A minibinder against a SnoaL-like polyketide cyclase

A tryptophan stands out in a loop near the end of the target, a SnoaL-like polyketide cyclase. It borders a site built largely from nonpolar helical faces and loops, which a 64-residue helical minibinder covers. All structures and outcomes here are computed predictions, and none comes from an assay.

Target sequence: MQTKEELRNEEAFRAIINRIINDGEVDLCERYMHPQMVIRRYGLASISTLLMPDRPAPPDGGAIEGFKAGLKQIRAAFPDWTHHIESVVAKDDRVSGTWTLNCTHLGTFMGLPPTQRPITMSEAGFTRFADGRMIEGWFIGDELALAQQLGIHWRAPTVSQ

Starting binder: SDSFDRLLRQQVKDLPQFSEDQVREAVEIVMRFAEYFGLDPDDPEIFEFLSNLARFLLFFLYFF

This is the structural model for those sequences.
């Protein structure tokens, strides 16, 4: 069965999604996120590793402030942004899960004017906890689906041999 | 290059929440992407693609 620590970590993971992201209780970030937290994302961000291998790593710390700033941008563009948890697995000091978000593009997002389109996107996360607080996370989202639903068309470039 | 400066100026103007240094970093990445794949940034369709790529890259590099 689950240990006390695994149950605590699972509760913290669900609180980050339901209370911080969905309900906007951003003051809870310091309760559930470690001040040394490091967040990594697969997807478009991985291009930087391939094309700029000498890019300096971000300094330790600041991930909570980045998360708060990102959530603020999201809620300004998508005020109904809501994560619906599908699965969560806690084992040892790790919690992994999948969720689907639903929202409507009602505000300017990254300079893109609102389209009023409904958006649905699936994501997954793989996190590690220390002292009941998230200290490491890897995330991946369906970025192609997001871009298409925002009205951005990605065409494969013609590649010369 | 002219395309680098054009893209940088556009992104700085459109994305005041980021510092010029943050925007410059993203523009460098997408211009290297264009070079790697042999894309001509003077082509208006390619320029628009690189502009959108830079916006998503900035968001995911710095906010999540």
């Amino acid at each position: 069965m689950q240990t006390k620590e695994e149950l605590r970590n699972e509760e913290a993971f669900r609180a980050i999604i339901n209370r911080i992201i969905n309900d906007g209780e951003v003051d809870l970030c310091e309760r559930y996120m470690h001040p040394q937290m490091v967040i990594r994302r697969y997807g478009l961000a991985s291009i930087s590793t391939l094309l700029m291998p000498d890019r300096p790593a971000p300094p330790d710390g600041g991930a909570i402030e980045g998360f708060k700033a990102g959530l603020k941008q999201i809620r300004a563009a998508f005020p109904d942004w809501t994560h619906h948890i599908e699965s969560v697995v806690a084992k040892d000091d790790r919690v992994s899960g999948t969720w689907t978000l639903n929202c409507t593009h009602l505000g300017t997002f990254m300079g893109l004017p609102p389209t009023q389109r409904p958006i649905t996107m699936s994501e997954a996360g793989f996190t590690r906890f220390a002292d009941g607080r998230m200290i490491e996370g890897w995330f991946i989202g369906d970025e192609l689906a997001l871009a298409q639903q925002l009205g951005i068309h990605w065409r494969a470039p013609t590649v010369s041999q | 290059s002219d395309s680098f400066d054009r893209l940088l100026r556009q992104q700085v103007k459109d994305l005041p929440q980021f510092s010029e240094d943050q925007v410059r970093e993203a523009v460098e990445i997408v211009m290297r992407f264009a070079e790697y794949f042999g894309l001509d940034p003077d082509d208006p369709e390619i320029f628009e693609f690189l502009s959108n790529l830079a916006r998503f890259l900035l968001f995911f590099l710095y906010f999540f």

Every replacement is in the binder, and each mutant is compared with the template, the best design so far.

The first mutant combines Phe60 to Tyr with Phe64 to Asp. Phe60, in the binder's third helix, rests against the target's Arg41 and Glu143, while the terminal Phe64 meets its Phe67, Gly70 and Ile74. The pair is predicted to be damaging. No reliable pose emerges; a charge on that nonpolar patch may be costly, but the two effects cannot be separated.

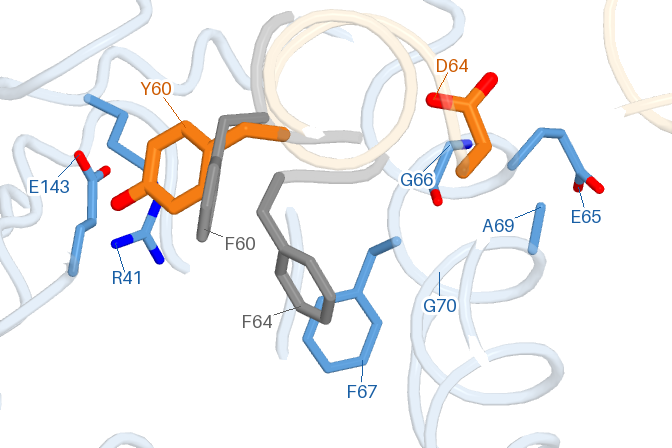
Phe60 to Tyr and Phe64 to Asp, overlaid on the earlier pose near target Arg41, Phe67 and Glu143, with old side chains gray, new ones orange and target residues blue. These views use one predicted model apiece and draw its polar contacts as dashes; the text goes by what most predictions agree on, which may be fewer bonds.

Leu53 to Phe enlarges a third-helix residue touching the target's Leu44 and Trp154. It is predicted to be tolerated, with no gain, and the template stays. The pose is too uncertain to place the ring.

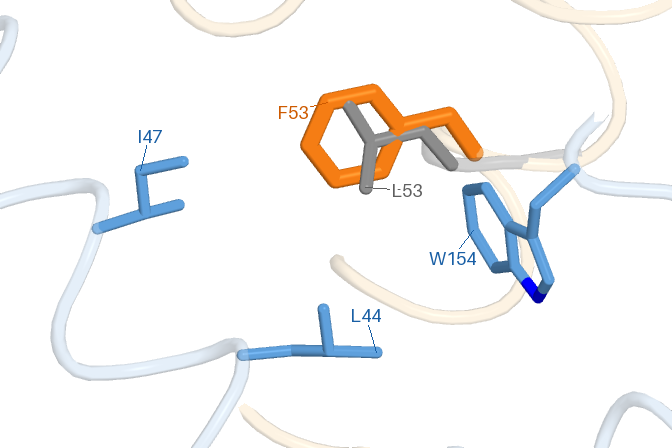
Leu53 to Phe beside target Leu44, Ile47 and Trp154.

Leu7 to Lys comes with Phe56 to Leu. Leu7, in the first helix, has no steady target contact, whereas Phe56, in the third, lies among the target's Leu44, Leu146, Ala147, Leu150, Ile152 and Trp154. The mutant is level by the score and is not kept. Leu56 retains Leu44, Ala147 and Ile152, and the binder's Phe60 picks up Leu146, perhaps offsetting the lost bulk.

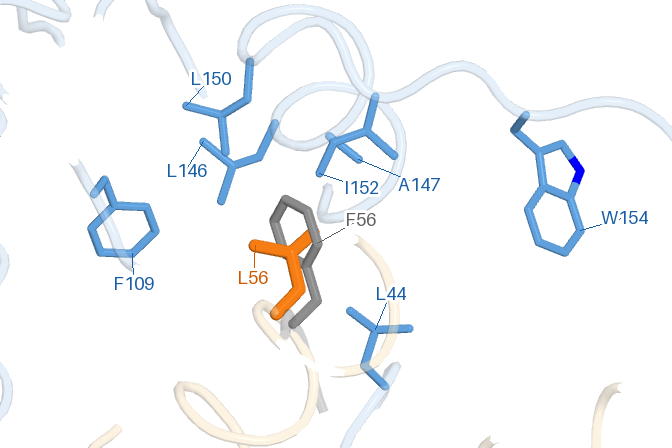
Phe56 to Leu among target Leu44, Ala147, Ile152 and Trp154.

Next come Ile29 to Phe and Leu57 to Arg. Ile29, in the second helix, contacts the target's Ser48 and Met52; Leu57, in the third, grazes its Leu44 and Ala45. This mutant underperforms in silico. Its pose is unresolved, so crowding by the ring and burial of the charge are only possibilities.

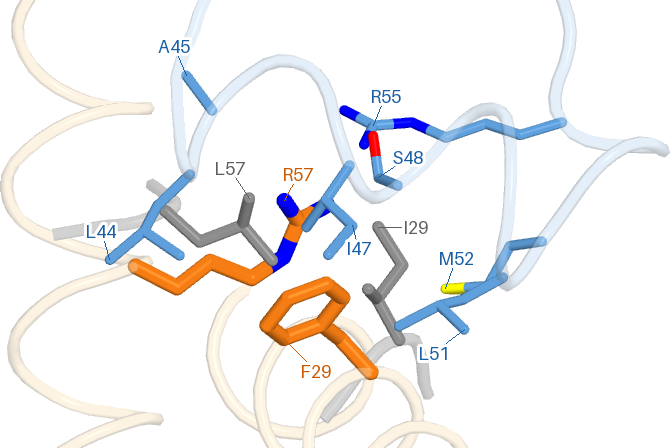
Ile29 to Phe and Leu57 to Arg near target Leu44, Ala45, Ser48 and Met52.

Phe33 to Ser is paired with Arg55 to Asp. The second-helix Phe33 covers the target's Ile47 and Leu51, and the third-helix Arg55 hydrogen-bonds to its Met110 backbone and leans on Leu112. The result is inferior by the score, without a dependable pose. Either loss could matter, since serine offers little nonpolar surface and aspartate cannot donate that bond.

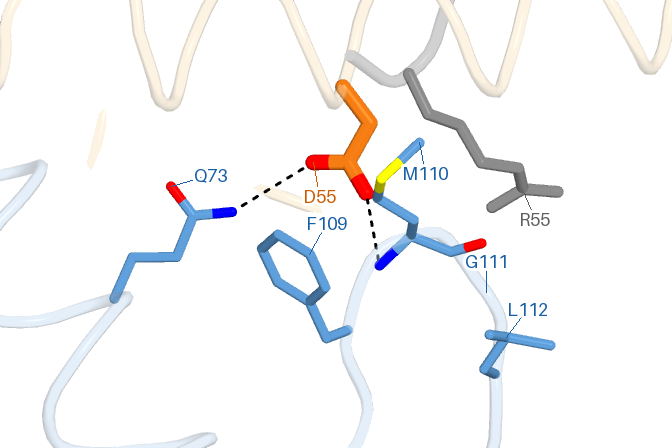
Arg55 to Asp near target Met110, Gly111 and Leu112.

Phe56 to Leu returns to the nonpolar pocket by the target's Leu44, now with Gln10 to Glu, at a first-helix position lacking steady target contact. The combination is predicted to be advantageous and becomes the template. Leu56 again touches Leu44, Ala147 and Ile152, and the binder's Leu39 gains the target's Trp154. Glu10 makes no lasting contact, so the contacts do little to explain the difference from the Lys7 pairing, and neither replacement earns sole credit.

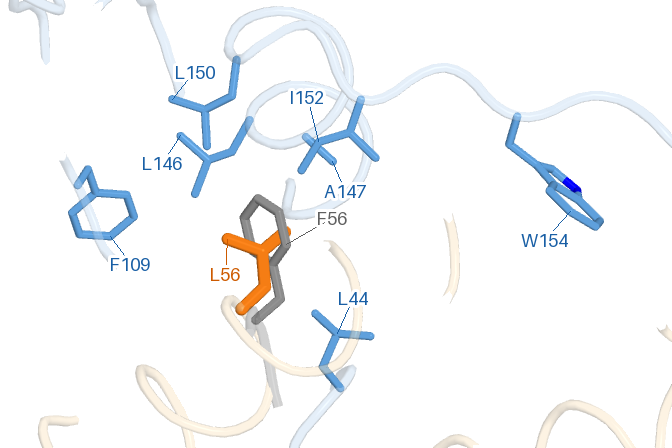
Phe56 to Leu with target Leu44, Leu146, Ala147 and Ile152.

Leu39 to Tyr alters the loop between the binder's second and third helices, where leucine now touches the target's Trp154. The mutant outperforms the template in silico and replaces it. Tyr39 hydrogen-bonds to the target's Arg155 backbone and lies against Arg155, Ala156 and Pro157. A ring with a polar tip probably suits this loop, which offers both proline surface and exposed backbone.

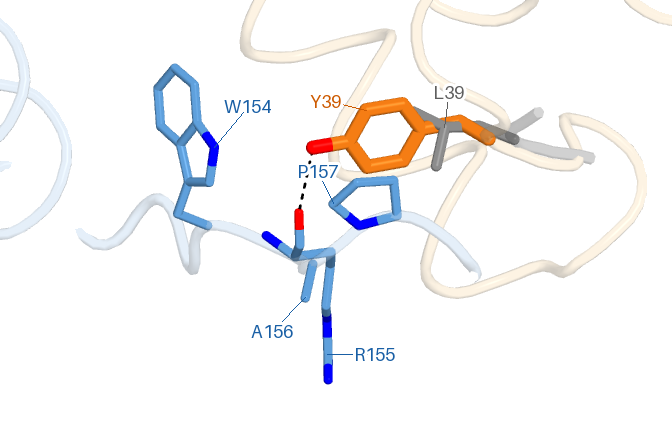
Leu39 to Tyr along target Trp154, Arg155, Ala156 and Pro157.

Ile46 to Asp changes a third-helix residue resting on the target's Arg155. It is superior by the score and is carried forward. Asp46 forms a salt bridge with that arginine, which apparently outweighs a lost backbone hydrogen bond between the binder's Gly38 and the target's Thr158.

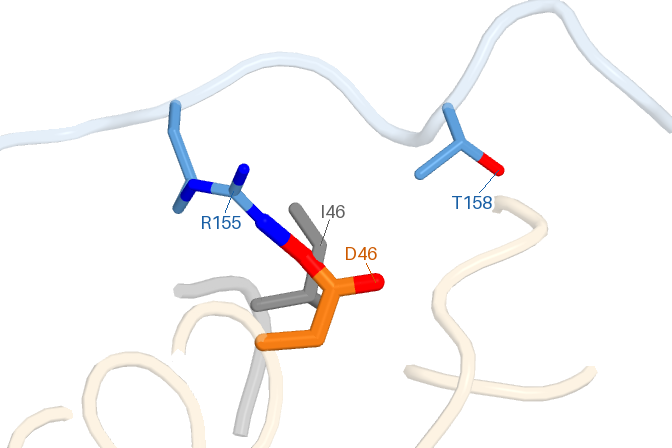
Ile46 to Asp beside target Arg155 and Thr158.

Phe60 to Asn accompanies Phe63 to Leu. Phe60 now contacts the target's Arg41, Leu44, Glu143 and Leu146, and Phe63, in the binder's tail, contacts its Ala69, Gly70 and Gln73. Together they are predicted to be damaging. Asn60 only brushes the surface and Leu63 loses Gln73, suggesting that the smaller side chains cover too little.

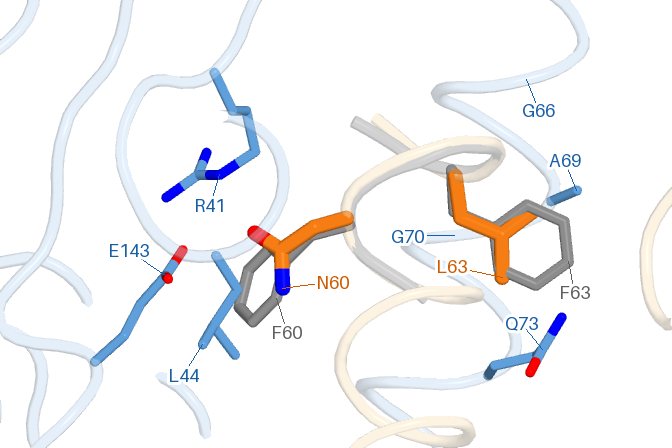
Phe60 to Asn and Phe63 to Leu near target Arg41, Leu44, Gln73 and Glu143.

Tyr39 to Gln replaces the loop residue that bonds to the target's Arg155 backbone and covers Ala156 and Pro157. The mutant is far inferior by the score. Gln39 scarcely reaches Arg155. Since leucine also does less well here, tyrosine's combination of ring and hydroxyl seems to matter.

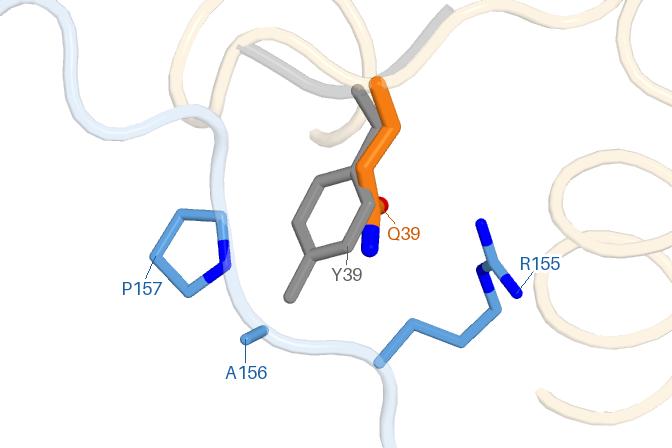
Tyr39 to Gln by target Arg155, Ala156 and Pro157.

Phe18 to Leu affects the binder's first connecting loop, where the ring sits on the target's Met110. It underperforms in silico. Leu18 hardly meets the methionine, and although the binder's Phe63 gains that contact, the original aromatic and sulfur pairing is probably the better fit.

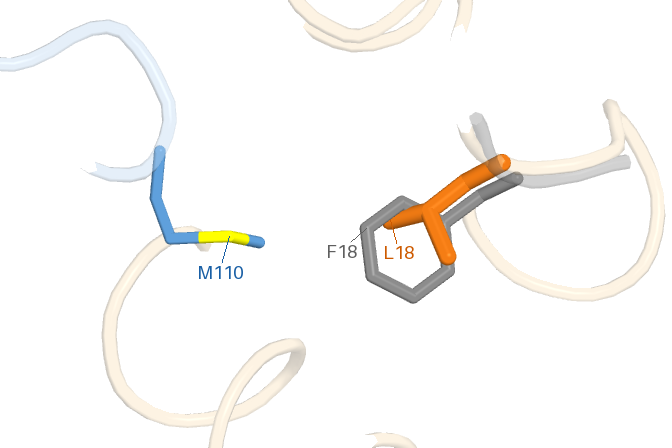
Phe18 to Leu next to target Met110.

Leu57 to Gly removes a side chain that only skims the target's Leu44 and Ala45. The replacement is predicted to be damaging. Gly57 just grazes Leu44, which the binder's Phe60 now loses. Glycine may loosen the helix and disturb its neighbours.

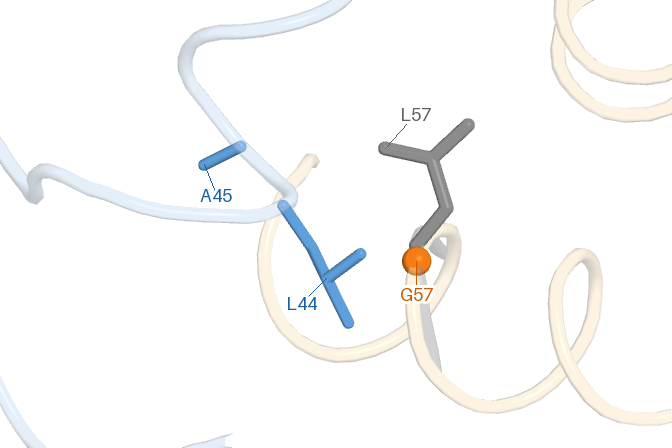
Leu57 to Gly near target Leu44 and Ala45.

Leu56 to Gly strips the side chain held between the target's Leu44, Ala147 and Ile152. This mutant is inferior by the score. Only a faint contact with Leu44 survives, and the binder's Phe60 loses Leu146. The pocket accepts phenylalanine or leucine, but glycine presumably leaves a cavity.

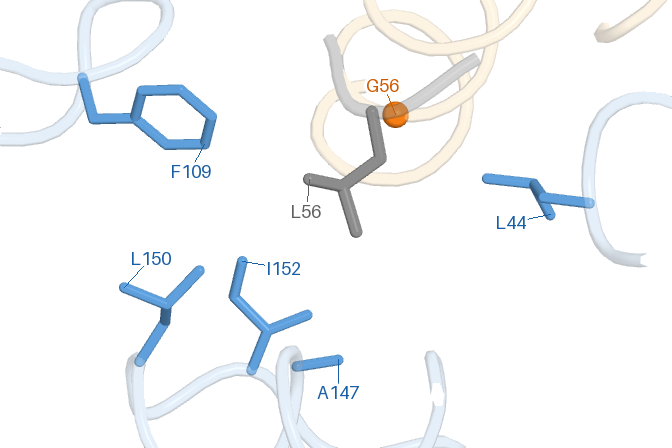
Leu56 to Gly among target Leu44, Ala147 and Ile152.

Phe49 to Leu shrinks a third-helix residue lying on the target's Trp154 and Arg155. It is predicted to be tolerated, and the template is unchanged. Leu49 keeps Trp154, so nonpolar contact with the tryptophan may be enough.

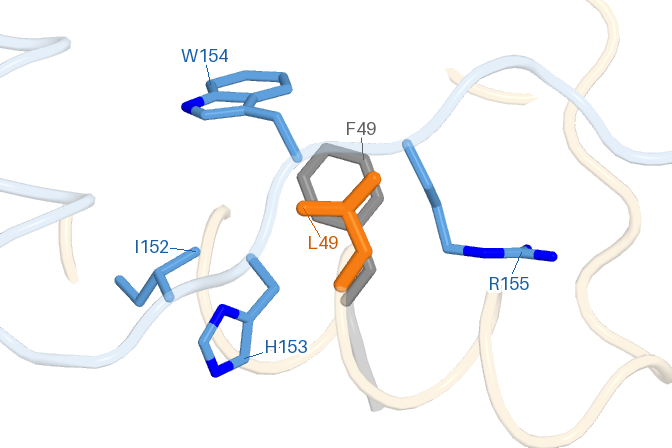
Phe49 to Leu beside target Trp154 and Arg155.

Leu53 to Phe reappears, alongside Ala54 to Leu. In this template Leu53 touches only the target's Trp154, and its neighbour Ala54 has no steady target contact. The pair outperforms the template in silico and is kept. Phe53 spans Leu44 and Trp154, while Leu54 stays off the interface. The binder's Glu25, Tyr36 and Phe37 gain the target's Met52, Leu50 and Ile47, respectively, hinting at a better-seated second helix. Phe53 alone brought no gain in the starting design, so the benefit may depend on Leu54 or on earlier replacements.

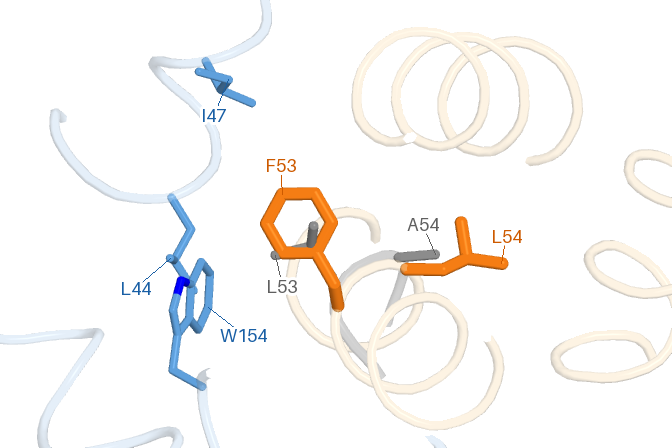
Leu53 to Phe and Ala54 to Leu near target Leu44, Ile47 and Trp154.

Phe60 to Leu is joined by Leu61 to Met. Phe60 touches the target's Arg41, Leu44, Glu143 and Leu146, and Leu61 touches its Ala45 and Arg55. The mutant underperforms in silico. Leu60 loses Arg41 and Leu146, and Met61 loses Arg55. Thinner packing is the likely cause, though either replacement could be responsible.

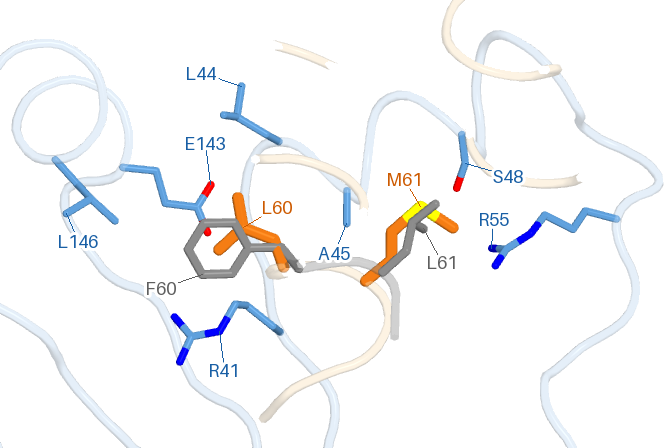
Phe60 to Leu and Leu61 to Met near target Arg41, Ala45, Arg55 and Leu146.

The best design carries Gln10 to Glu, Leu39 to Tyr, Ile46 to Asp, Leu53 to Phe, Ala54 to Leu and Phe56 to Leu. It is far superior to the start by the score, and its interface is confidently modelled.

Final binder: SDSFDRLLREQVKDLPQFSEDQVREAVEIVMRFAEYFGYDPDDPEDFEFLSNFLRLLLFFLYFF

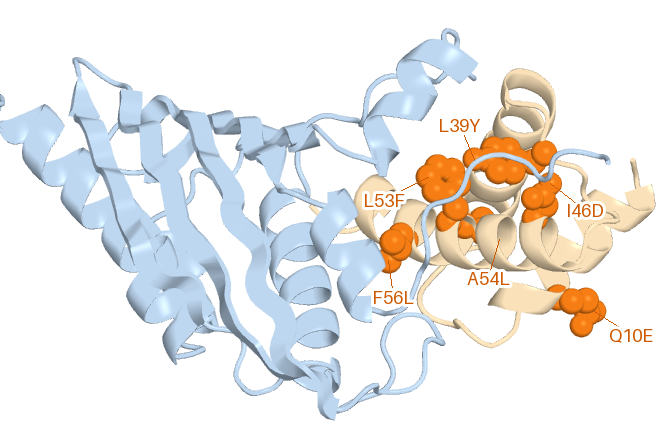
The final complex, with the target pale blue, the binder pale orange and side chains differing from the start as orange spheres.

The predictions favor a nonpolar third-helix face over the target's Leu44, Ile152 and Trp154, with leucine or phenylalanine at binder positions 49, 53 and 56, and Leu57 beside them. At the edges, they favor the binder's Phe18 on the target's Met110, Tyr39 along its Arg155 to Pro157 stretch, and Asp46 opposite its Arg155. The binder's Ile29, Phe33, Arg55, Leu61 and phenylalanines 60, 63 and 64 also look worth keeping, though they are tested only in pairs. The choices to avoid are glycine at 56 or 57, leucine at 18 and especially glutamine at 39, and, less certainly, new charges against the target's nonpolar patches.